The target is a thioesterase domain-containing protein from Bacteroidota.

Target sequence: MNSTSESNPRLDFFRARIGQSLKDGLSPLGRWLSGTLRAVDYGQISVEFSVREDMTNPMGVLHGGAAAAIMDDVVGMMVFTLGRDYGYTSVNLNCDFLSAARLGDVLTANARVVRAGRNIIHCECQIVKSEGKIVAKCASNLIQTGVKLPE

Starting binder sequence: MKYDLDPEDRREAIAAAREALAEVEADPDGDQVYSPAGPFQSKDANTIIMIPMSEDPAEQIRGLRRLIAELEQ

In silico complex, binder last:
């Protein structure tokens, strides 16, 4: 995995935790999802998840809402890697649910900045399973808030 | 040998990195942060390669060139 030239304390926090579980991480939703950090760099992150029973619909298929939760949480961590002084909040999360994932499947959520200005961050996330099959994808816009983040 | 990729995955990763490099080089002052591509993931899901990003296009270009060189080894 290649690191870019970018460095900031929030990005460094994630870099130190590659390969580790997120069950004890910063976000309560992220702790419930209990992913494993696979890769991280400035403006991008990859997190692995296993489909658990509490993420499925009655047919044993990953619930669309759970897929959306995965993508929204991973996007949030991705934004954190930018090391911005102010917090951002989601304006939208536009999801496409493209193929089934079933109990026990191993998924990777890959989120990245598409374009980040000062006020608006446009980003995408995909959930893939084995052999690169796309389970779901989203596009999201986040806007800068007036809430200054701790240094 | 930095990356353990089969030949098809390696070729695709190089192509993705070269495309990203060309886009950044064509518009180095266009935006504060821009990425034309997301992470490359191998077919067996065992390898994830991050496509370099930076607030400084020159740093992004250097990162992309380094990645390509590493993939071509």
């Amino acid at each position: 995995m290649n690191s870019t030239s970018e460095s900031n304390p929030r990005l460094d926090f994630f870099r130190a935790r590659i390969g580790q579980s997120l069950k004890d991480g910063l976000s309560p939703l992220g702790r419930w999802l209990s992913g494993t950090l696979r890769a991280v760099d400035y403006g991008q992150i990859s997190v692995e998840f296993s489909v658990r029973e509490d993420m499925t619909n009655p047919m044993g298929v990953l619930h669309g809402g759970a897929a959306a939760a995965i993508m929204d949480d991973v996007v949030g961590m991705m934004v954190f890697t930018l090391g911005r002084d102010y917090g951002y909040t989601s304006v939208n999360l536009n999801c496409d649910f493209l193929s089934a994932a079933r109990l026990g499947d191993v998924l990777t959520a890959n989120a990245r900045v598409v374009r980040a200005g000062r006020n608006i961050i446009h980003c995408e996330c995909q959930i893939v399973k084995s052999e690169g099959k796309i389970v779901a994808k989203c596009a999201s816009n986040l806007i800068q808030t007036g809430v200054k983040l701790p240094e | 040998m930095k990356y353990d990729l089969d030949p098809e995955d390696r070729r695709e990763a190089i192509a993705a990195a070269r495309e990203a490099l060309a886009e950044v080089e064509a518009d180095p002052d266009g935006d504060q942060v821009y990425s034309p591509a997301g992470p490359f993931q191998s077919k067996d899901a065992n390898t994830i390669i991050m496509i370099p990003m930076s607030e400084d296009p020159a740093e992004q270009i250097r990162g992309l060139r380094r990645l390509i060189a590493e993939l071509e080894q």

All structures and binding effects here are model predictions, so experiments might show something different.

True or false: Met53Ile/Glu55His is predicted to weaken the binder's hold on the target. False, the modelled binding is stronger. In this binder loop, Met53 lies against target Gly43 and Gln44, whereas Ile53 nestles among Tyr42, Gln44 and Val113 and makes a backbone hydrogen bond to Thr4. His55 gives up the glutamate's contacts with target Tyr42, but keeps the backbone bond to Glu6 and adds side-chain bonding there. Removing an acid beside Glu6 may help, though neither change is tested alone. This mutant becomes the running best.

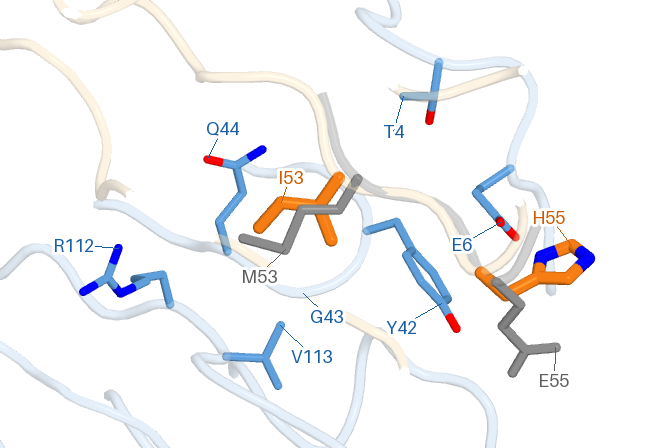
Met53Ile/Glu55His near target Glu6, Tyr42, Gln44 and Val113, with old side chains gray, new ones orange and target residues blue. Here and below, any dashes link polar atoms that lie close in one sampled model; the discussion ignores those that don't recur across predictions.

Should Val33Ser/Ser35Ala go into the affinity-maturation round? No; it is predicted to undermine binding severely, leaving no reliable pose. Binder Val33 and Ser35 pair their backbones with target Ala116 and Val114, while their side chains rest on Tyr42 and Val113. Losing a hydrophobic side chain at one position and a hydroxyl at the other could loosen this pairing.

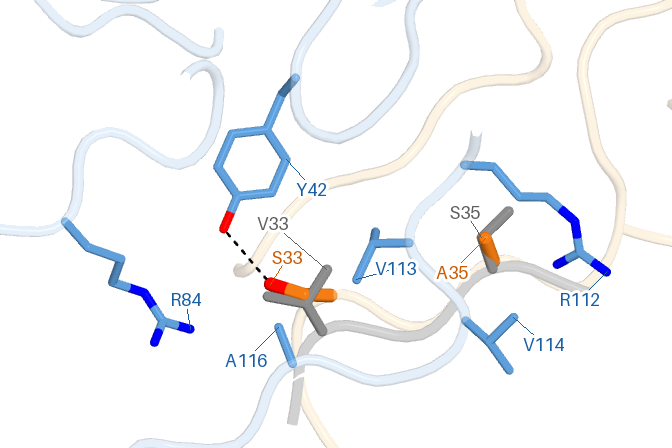
Val33Ser/Ser35Ala with target Tyr42, Val113, Val114 and Ala116.

Is the interaction with the target likely to be reinforced by Ile48Leu/Pro52Leu? No, it is predicted to be badly undermined, and the binder cannot be placed with confidence. In the running best, loop residue Ile48 lies on target Arg38 and Ser46, and Pro52 on Ser3. Leucine keeps both positions nonpolar, so altered shape or the loss of proline's rigidity may be responsible.

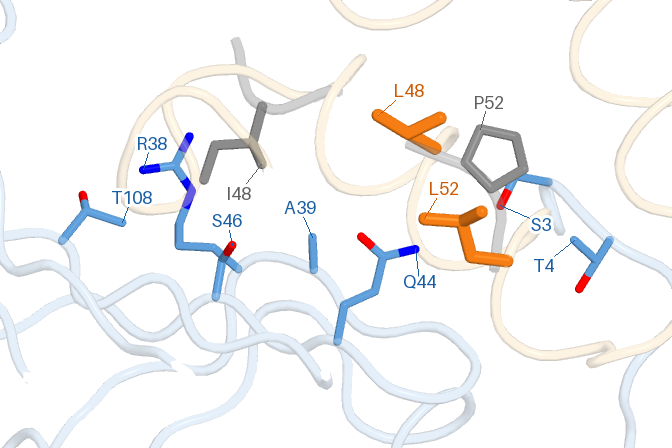
Ile48Leu/Pro52Leu laid onto the earlier pose, near target Ser3, Arg38 and Ser46.

How is the thermodynamic favourability of binding affected by Lys43Tyr/Glu59Tyr? It is predicted to fall steeply, and no dependable complex emerges. Binder Lys43 meets target Glu131 backbone to backbone, while Glu59, in the second helix, only grazes Thr4 and Ser5. Trading charged side chains for aromatic rings may disturb the binder itself, but these contacts do not identify a cause.

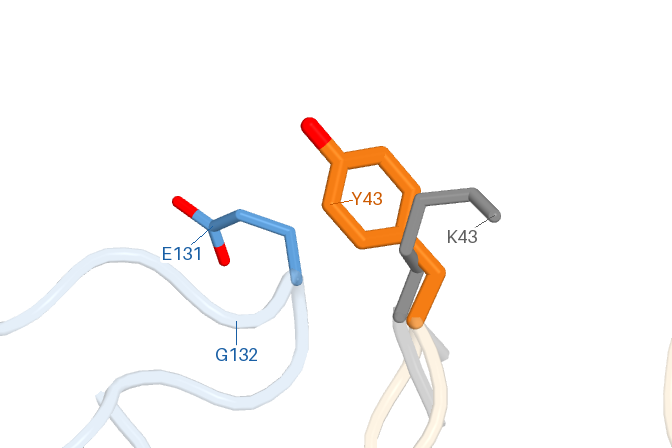
Lys43Tyr beside target Glu131 and Gly132.

True or false: Asp29Ile/Pro52Leu makes for weaker predicted binding. True, much weaker, with no trustworthy pose. Binder Asp29 is a loop residue that only skims target Arg115, and Pro52 rests on Ser3. Pro52Leu now appears in two failing mutants, which casts suspicion on it, although its partner changes could also do harm.

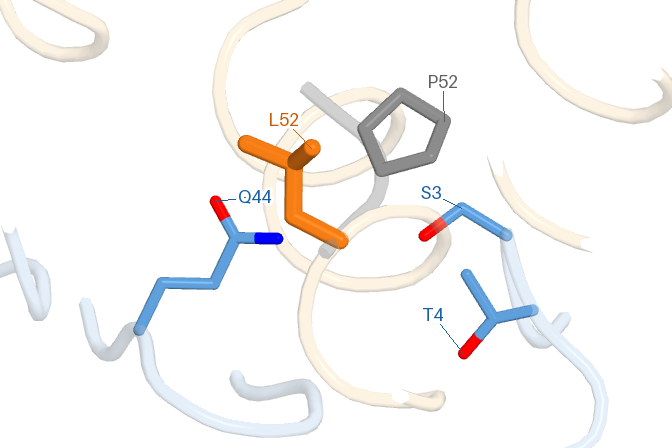
Pro52Leu laid onto the earlier pose, with target Ser3, Thr4 and Gln44.

Should Ala37Gln/Met50Leu/Arg66Lys be taken into affinity maturation? It is optional; predicted binding is about the same, and the running best stays. Binder Gln37 brushes target Arg112 as lightly as alanine does. Leu50 covers much of methionine's patch, keeping target Ala39, Val40 and Gln44 while exchanging Ile45 for Asp41. Lys66, in the second helix, loses only a faint touch on target Ser3. The largely preserved packing may explain the similar result.

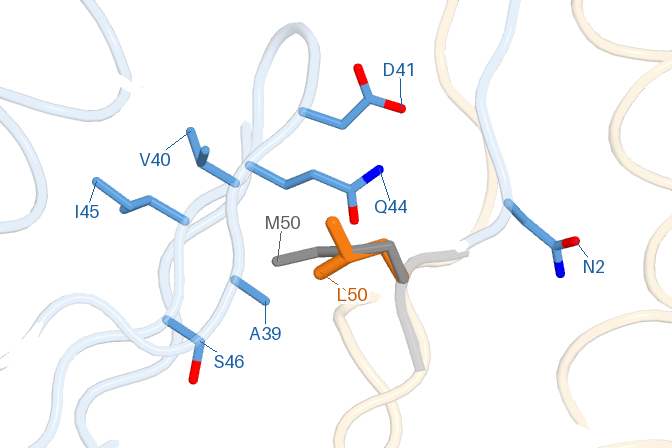
Met50Leu with target Ala39, Val40, Asp41, Gln44 and Ile45.

Is Ala37Pro/Ile53Gln likely to reinforce the interaction? No, the model has it greatly weakened and finds no convincing pose. Glutamine puts a polar amide where binder Ile53 fits against target Tyr42, Gln44 and Val113. Ala37 scarcely reaches target Arg112, but proline there would constrain the loop just beyond binder Ser35. Either change could account for the loss.

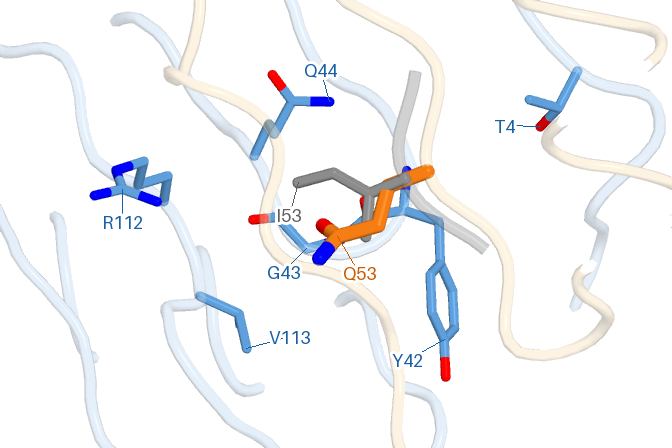
Ile53Gln among target Tyr42, Gln44 and Val113.

What does Ser35Val/Ala37Tyr do to the thermodynamic favourability of binding? The predicted favourability drops sharply, and the binder's position becomes uncertain. Binder Ser35 sits close against target Arg112, Val113 and Val114, with Ala37 at the fringe of Arg112. A branched valine and a large ring may crowd this spot. Since the mutant with alanine at 35 also fails, the serine hydroxyl may matter as well as its size.

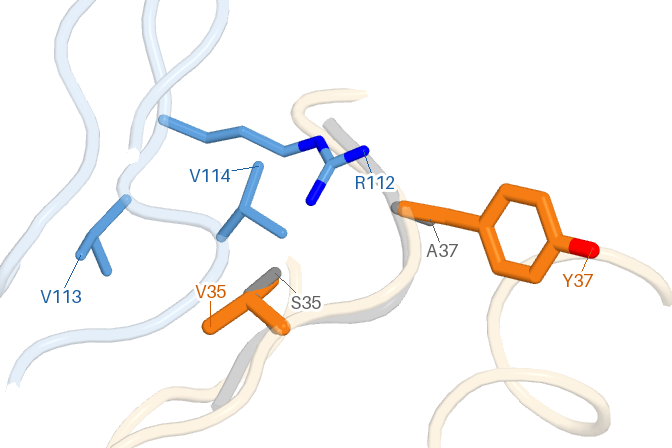
Ser35Val/Ala37Tyr next to target Arg112, Val113 and Val114.

True or false: Ile51Leu leaves the binder with lower predicted affinity. False, the computed affinity improves, and this mutant becomes the running best. Both residues hydrogen-bond to target Gln44 through the backbone, and binder Ser54 even loses its packing on target Thr4. The contacts therefore do not explain the gain. Leucine, which branches farther from the backbone, may simply suit the loop's shape better.

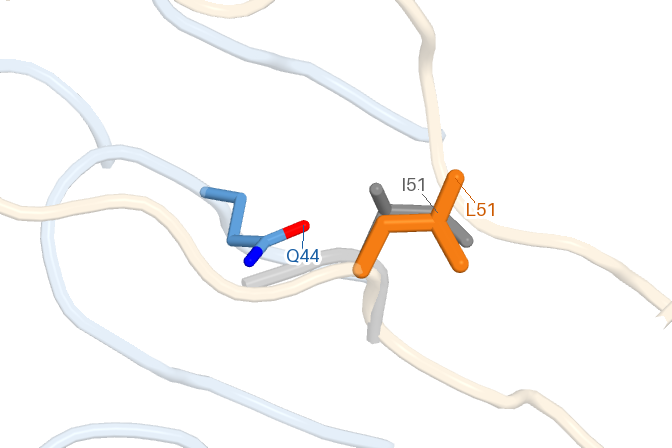
Ile51Leu beside target Gln44.

Does Val33Tyr belong in the affinity-maturation round? No; modelled binding suffers heavily. Binder Val33 fits against target Tyr42 and Ala116 and pairs with the Ala116 backbone. Tyrosine loses all of this and merely grazes target Val113, Val114 and Arg115. The binder's Gln32 also leaves Ala116, its Ser35 stops packing on Val113, and its Asp27 loses a salt bridge to Arg115. As this is the only change, the ring seems too large for the site.

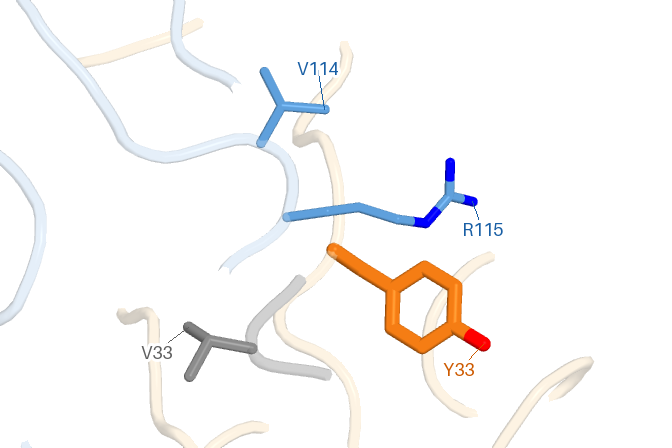
Val33Tyr with the old binder laid onto the new pose, near target Val114 and Arg115.

Is the interaction likely to be strengthened by Val33Ile/Gln41Met? Yes, it is predicted to be reinforced, giving a new running best. Binder Ile33 retains valine's packing on target Tyr42 and Ala116 and the backbone pairing, with only slightly more bulk. Met41 trades glutamine's hydrogen bond to target Asn110 for packing on Thr108 and Val128, a surface that plausibly suits a flexible nonpolar chain. The binder's Ser35 side chain and Ala37 backbone also gain hydrogen bonds to target Arg112. The credit cannot be divided between the changes.

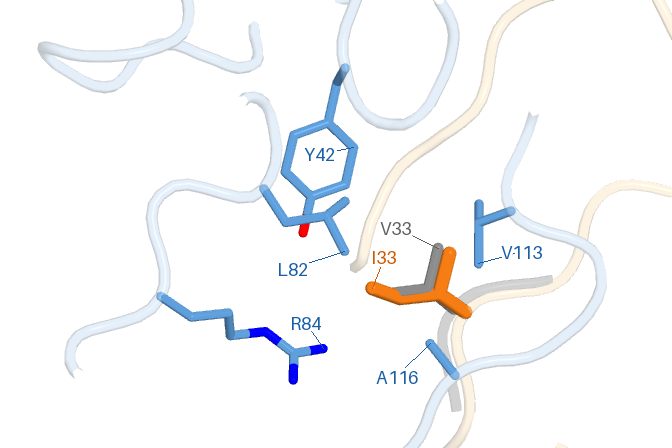
Val33Ile with target Tyr42, Leu82, Val113 and Ala116.

How does Asp27Asn affect the thermodynamic favourability of binding? It is essentially unaffected in the prediction, so the running best is kept. Binder Asp27, in a loop, forms a salt bridge with target Arg115, while the neutral asparagine makes no lasting contact. The bridge apparently contributes little, perhaps because water competes well for such charges.

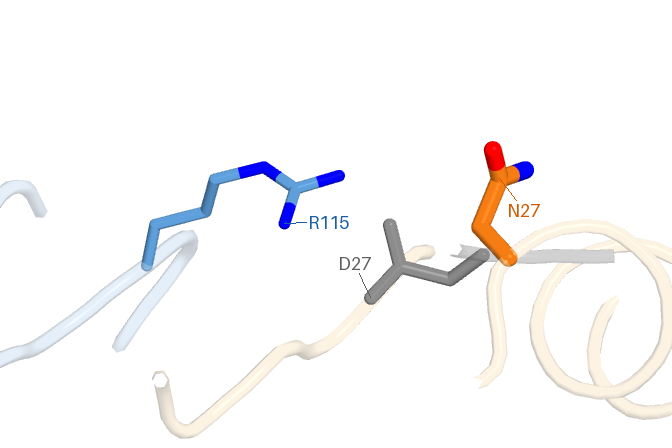
Asp27Asn near target Arg115.

True or false: Asp6Ser/Met50Gln makes the design a weaker binder in the model. False; predicted binding barely shifts, and the mutant is not carried forward. Binder position 6 stays clear of the target with either residue. Gln50 still lies across target Ala39, Val40 and Gln44, though it lets go of Asp41 and Ile45. Together with the leucine result, this suggests that position 50 accepts medium-sized side chains of differing polarity.

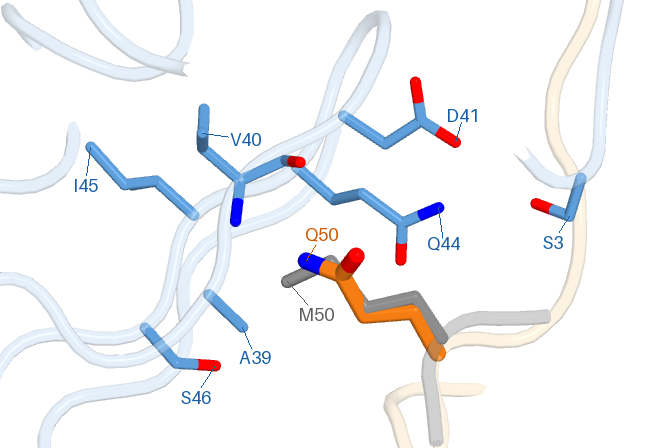
Met50Gln with target Ala39, Val40, Asp41, Gln44 and Ile45.

Should Gln32His/Arg66Gln advance to affinity maturation? No; it is expected to damage binding greatly. Binder Gln32 rests on target Ala116, and Arg66 by now hydrogen-bonds to the backbone of target Ser3. Neither replacement holds a contact, and the bonds from binder Asp27 to Arg115 and binder Ala37 to Arg112 also disappear. Lysine was tolerated at 66 in an earlier background, so the cause may be the lost positive charge, the ring at 32, or both.

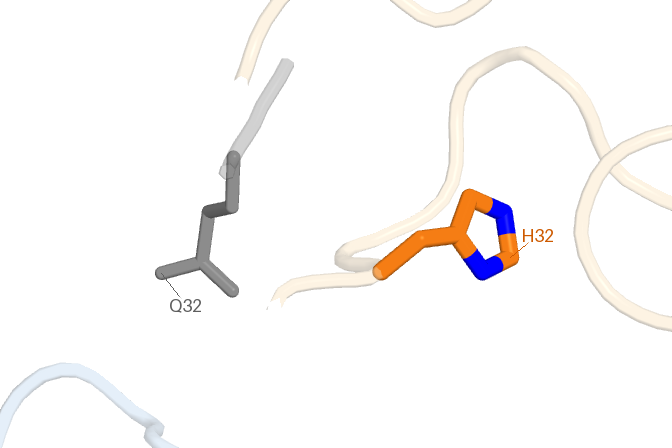
Gln32His with the old binder laid onto the new pose and no target residue close enough to draw.

Is Asn46Ser/Met50Phe/Ile53Gln likely to tighten the interaction? No, the computed interaction is far poorer. Binder Ser46 loses asparagine's light touch on target Arg38, while Phe50 keeps methionine's patch and adds a backbone bond to Asn2. Gln53 gains hydrogen bonds to target Thr4 and the Val113 backbone but no longer packs on Val113. Elsewhere, binder Gln32 leaves Ala116 and the bonds to Arg112 rearrange. Both mutants carrying Ile53Gln fare badly, hinting that polar bonds cannot replace the nonpolar fit, though the change is never isolated.

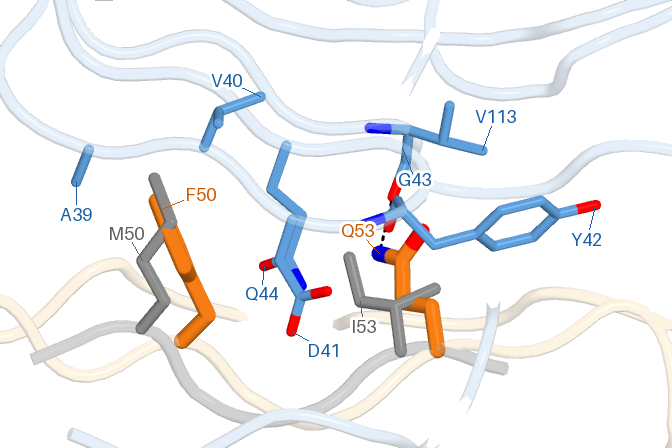
Met50Phe/Ile53Gln with target Ala39, Val40, Gln44 and Val113.

How does the thermodynamic favourability of binding respond to Tyr3Val/Pro52Lys? It goes down a long way in the model. Binder position 3 has no steady contact with the target either way. Lys52 replaces proline's packing on target Ser3 and Thr4 with salt bridges to Glu6 and Asp41, while the bonds to target Arg112 shift from binder Ser35 and Ala37 to Pro36 and Gly38. Every mutant lacking Pro52 does poorly, so its ring may hold the loop in shape, although Tyr3Val could also disturb the fold.

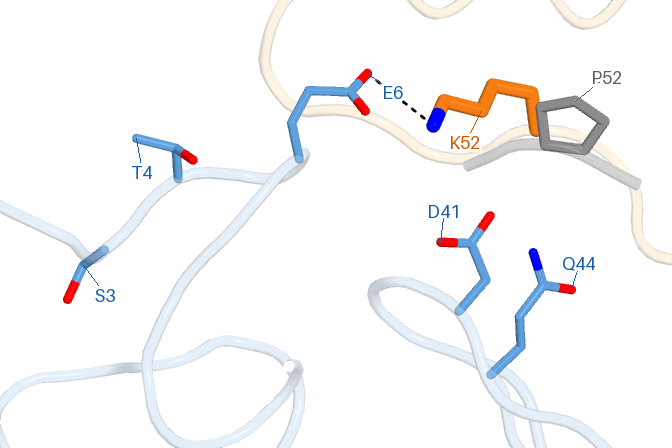
Pro52Lys with target Ser3, Thr4, Glu6 and Asp41.

True or false: Ala16Leu/Glu23Ala/Asp27Asn is predicted to produce a weaker binder. False, modelled binding is stronger, and this mutant becomes the running best. Positions 16 and 23, in the binder's first helix, make no steady target contact before or after, and Asn27 trades the salt bridge with target Arg115 for a glancing touch. Binder Ser35 gains a hydrogen bond to the target's Val113 backbone, and Gly38 takes over from Ala37 in bonding to Arg112. Asp27Asn alone is neutral, so the helix changes probably contribute, perhaps by steadying the fold.

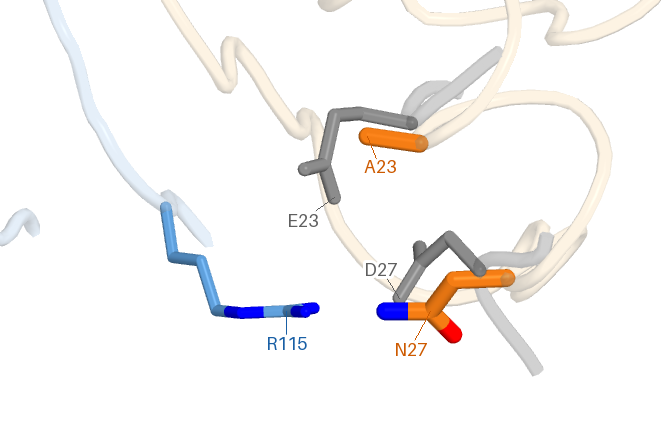
Asp27Asn and Glu23Ala, with target Arg115.

Should Pro39Val/Gly63Pro go into the affinity-maturation round? No; predicted binding deteriorates drastically, and no credible pose remains. Binder Pro39 lies on target Asn110, while Gly63, in the second helix, hardly reaches Ser3. Valine would relax a constrained loop and proline would probably kink the helix, so either could distort the binding surface.

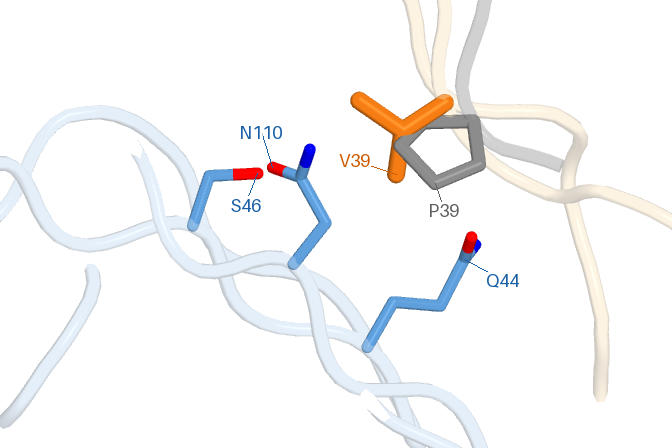
Pro39Val near target Gln44, Ser46 and Asn110.

The best design overall carries Ala16Leu/Glu23Ala/Asp27Asn/Val33Ile/Gln41Met/Ile51Leu/Met53Ile/Glu55His. It is predicted to bind far better than the starting binder, with a confidently modelled interface.

Final binder sequence: MKYDLDPEDRREAIALAREALAAVEANPDGDQIYSPAGPFMSKDANTIIMLPISHDPAEQIRGLRRLIAELEQ

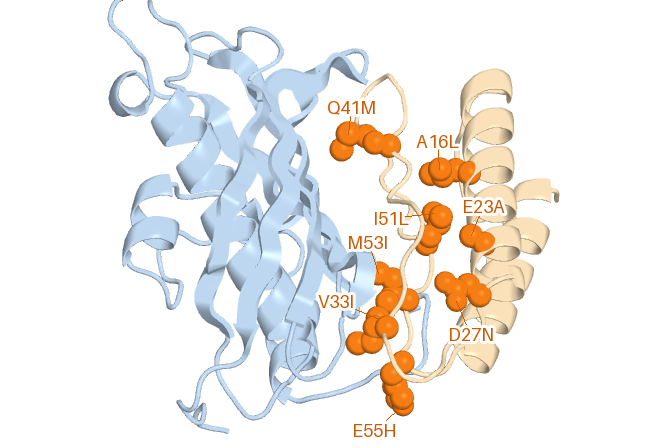
The whole final complex, with the target pale blue, the binder pale orange and side chains that differ from the start as orange spheres.

For this target, the predictions favor a binder loop that pairs its backbone with target Val114 and Ala116 and carries closely fitting side chains. Binder position 33 suits valine or isoleucine against target Tyr42 and Ala116, and position 35 suits a small serine bonding to Arg112 and Val113. Tyr34, between them, rests on target Arg115. The best design also places methionine at 41 on target Thr108 and Val128, isoleucine at 53 on Gln44 and Val113, and histidine at 55 on Glu6, though each arrives with another change. Leucine is preferred to isoleucine at binder position 51, and position 50 can cover target Ala39, Val40 and Gln44 with methionine, leucine or glutamine.

The predictions argue most directly against tyrosine at binder position 33. On evidence from combined changes, they also discourage replacing the binder's Ser35, Pro39 or Pro52, making 33 or 53 polar, changing Gln32 and Arg66 together, or putting proline in the second helix. Salt bridges appear to offer little here: the one to target Arg115 is dispensable, and new ones from position 52 do not rescue their mutant.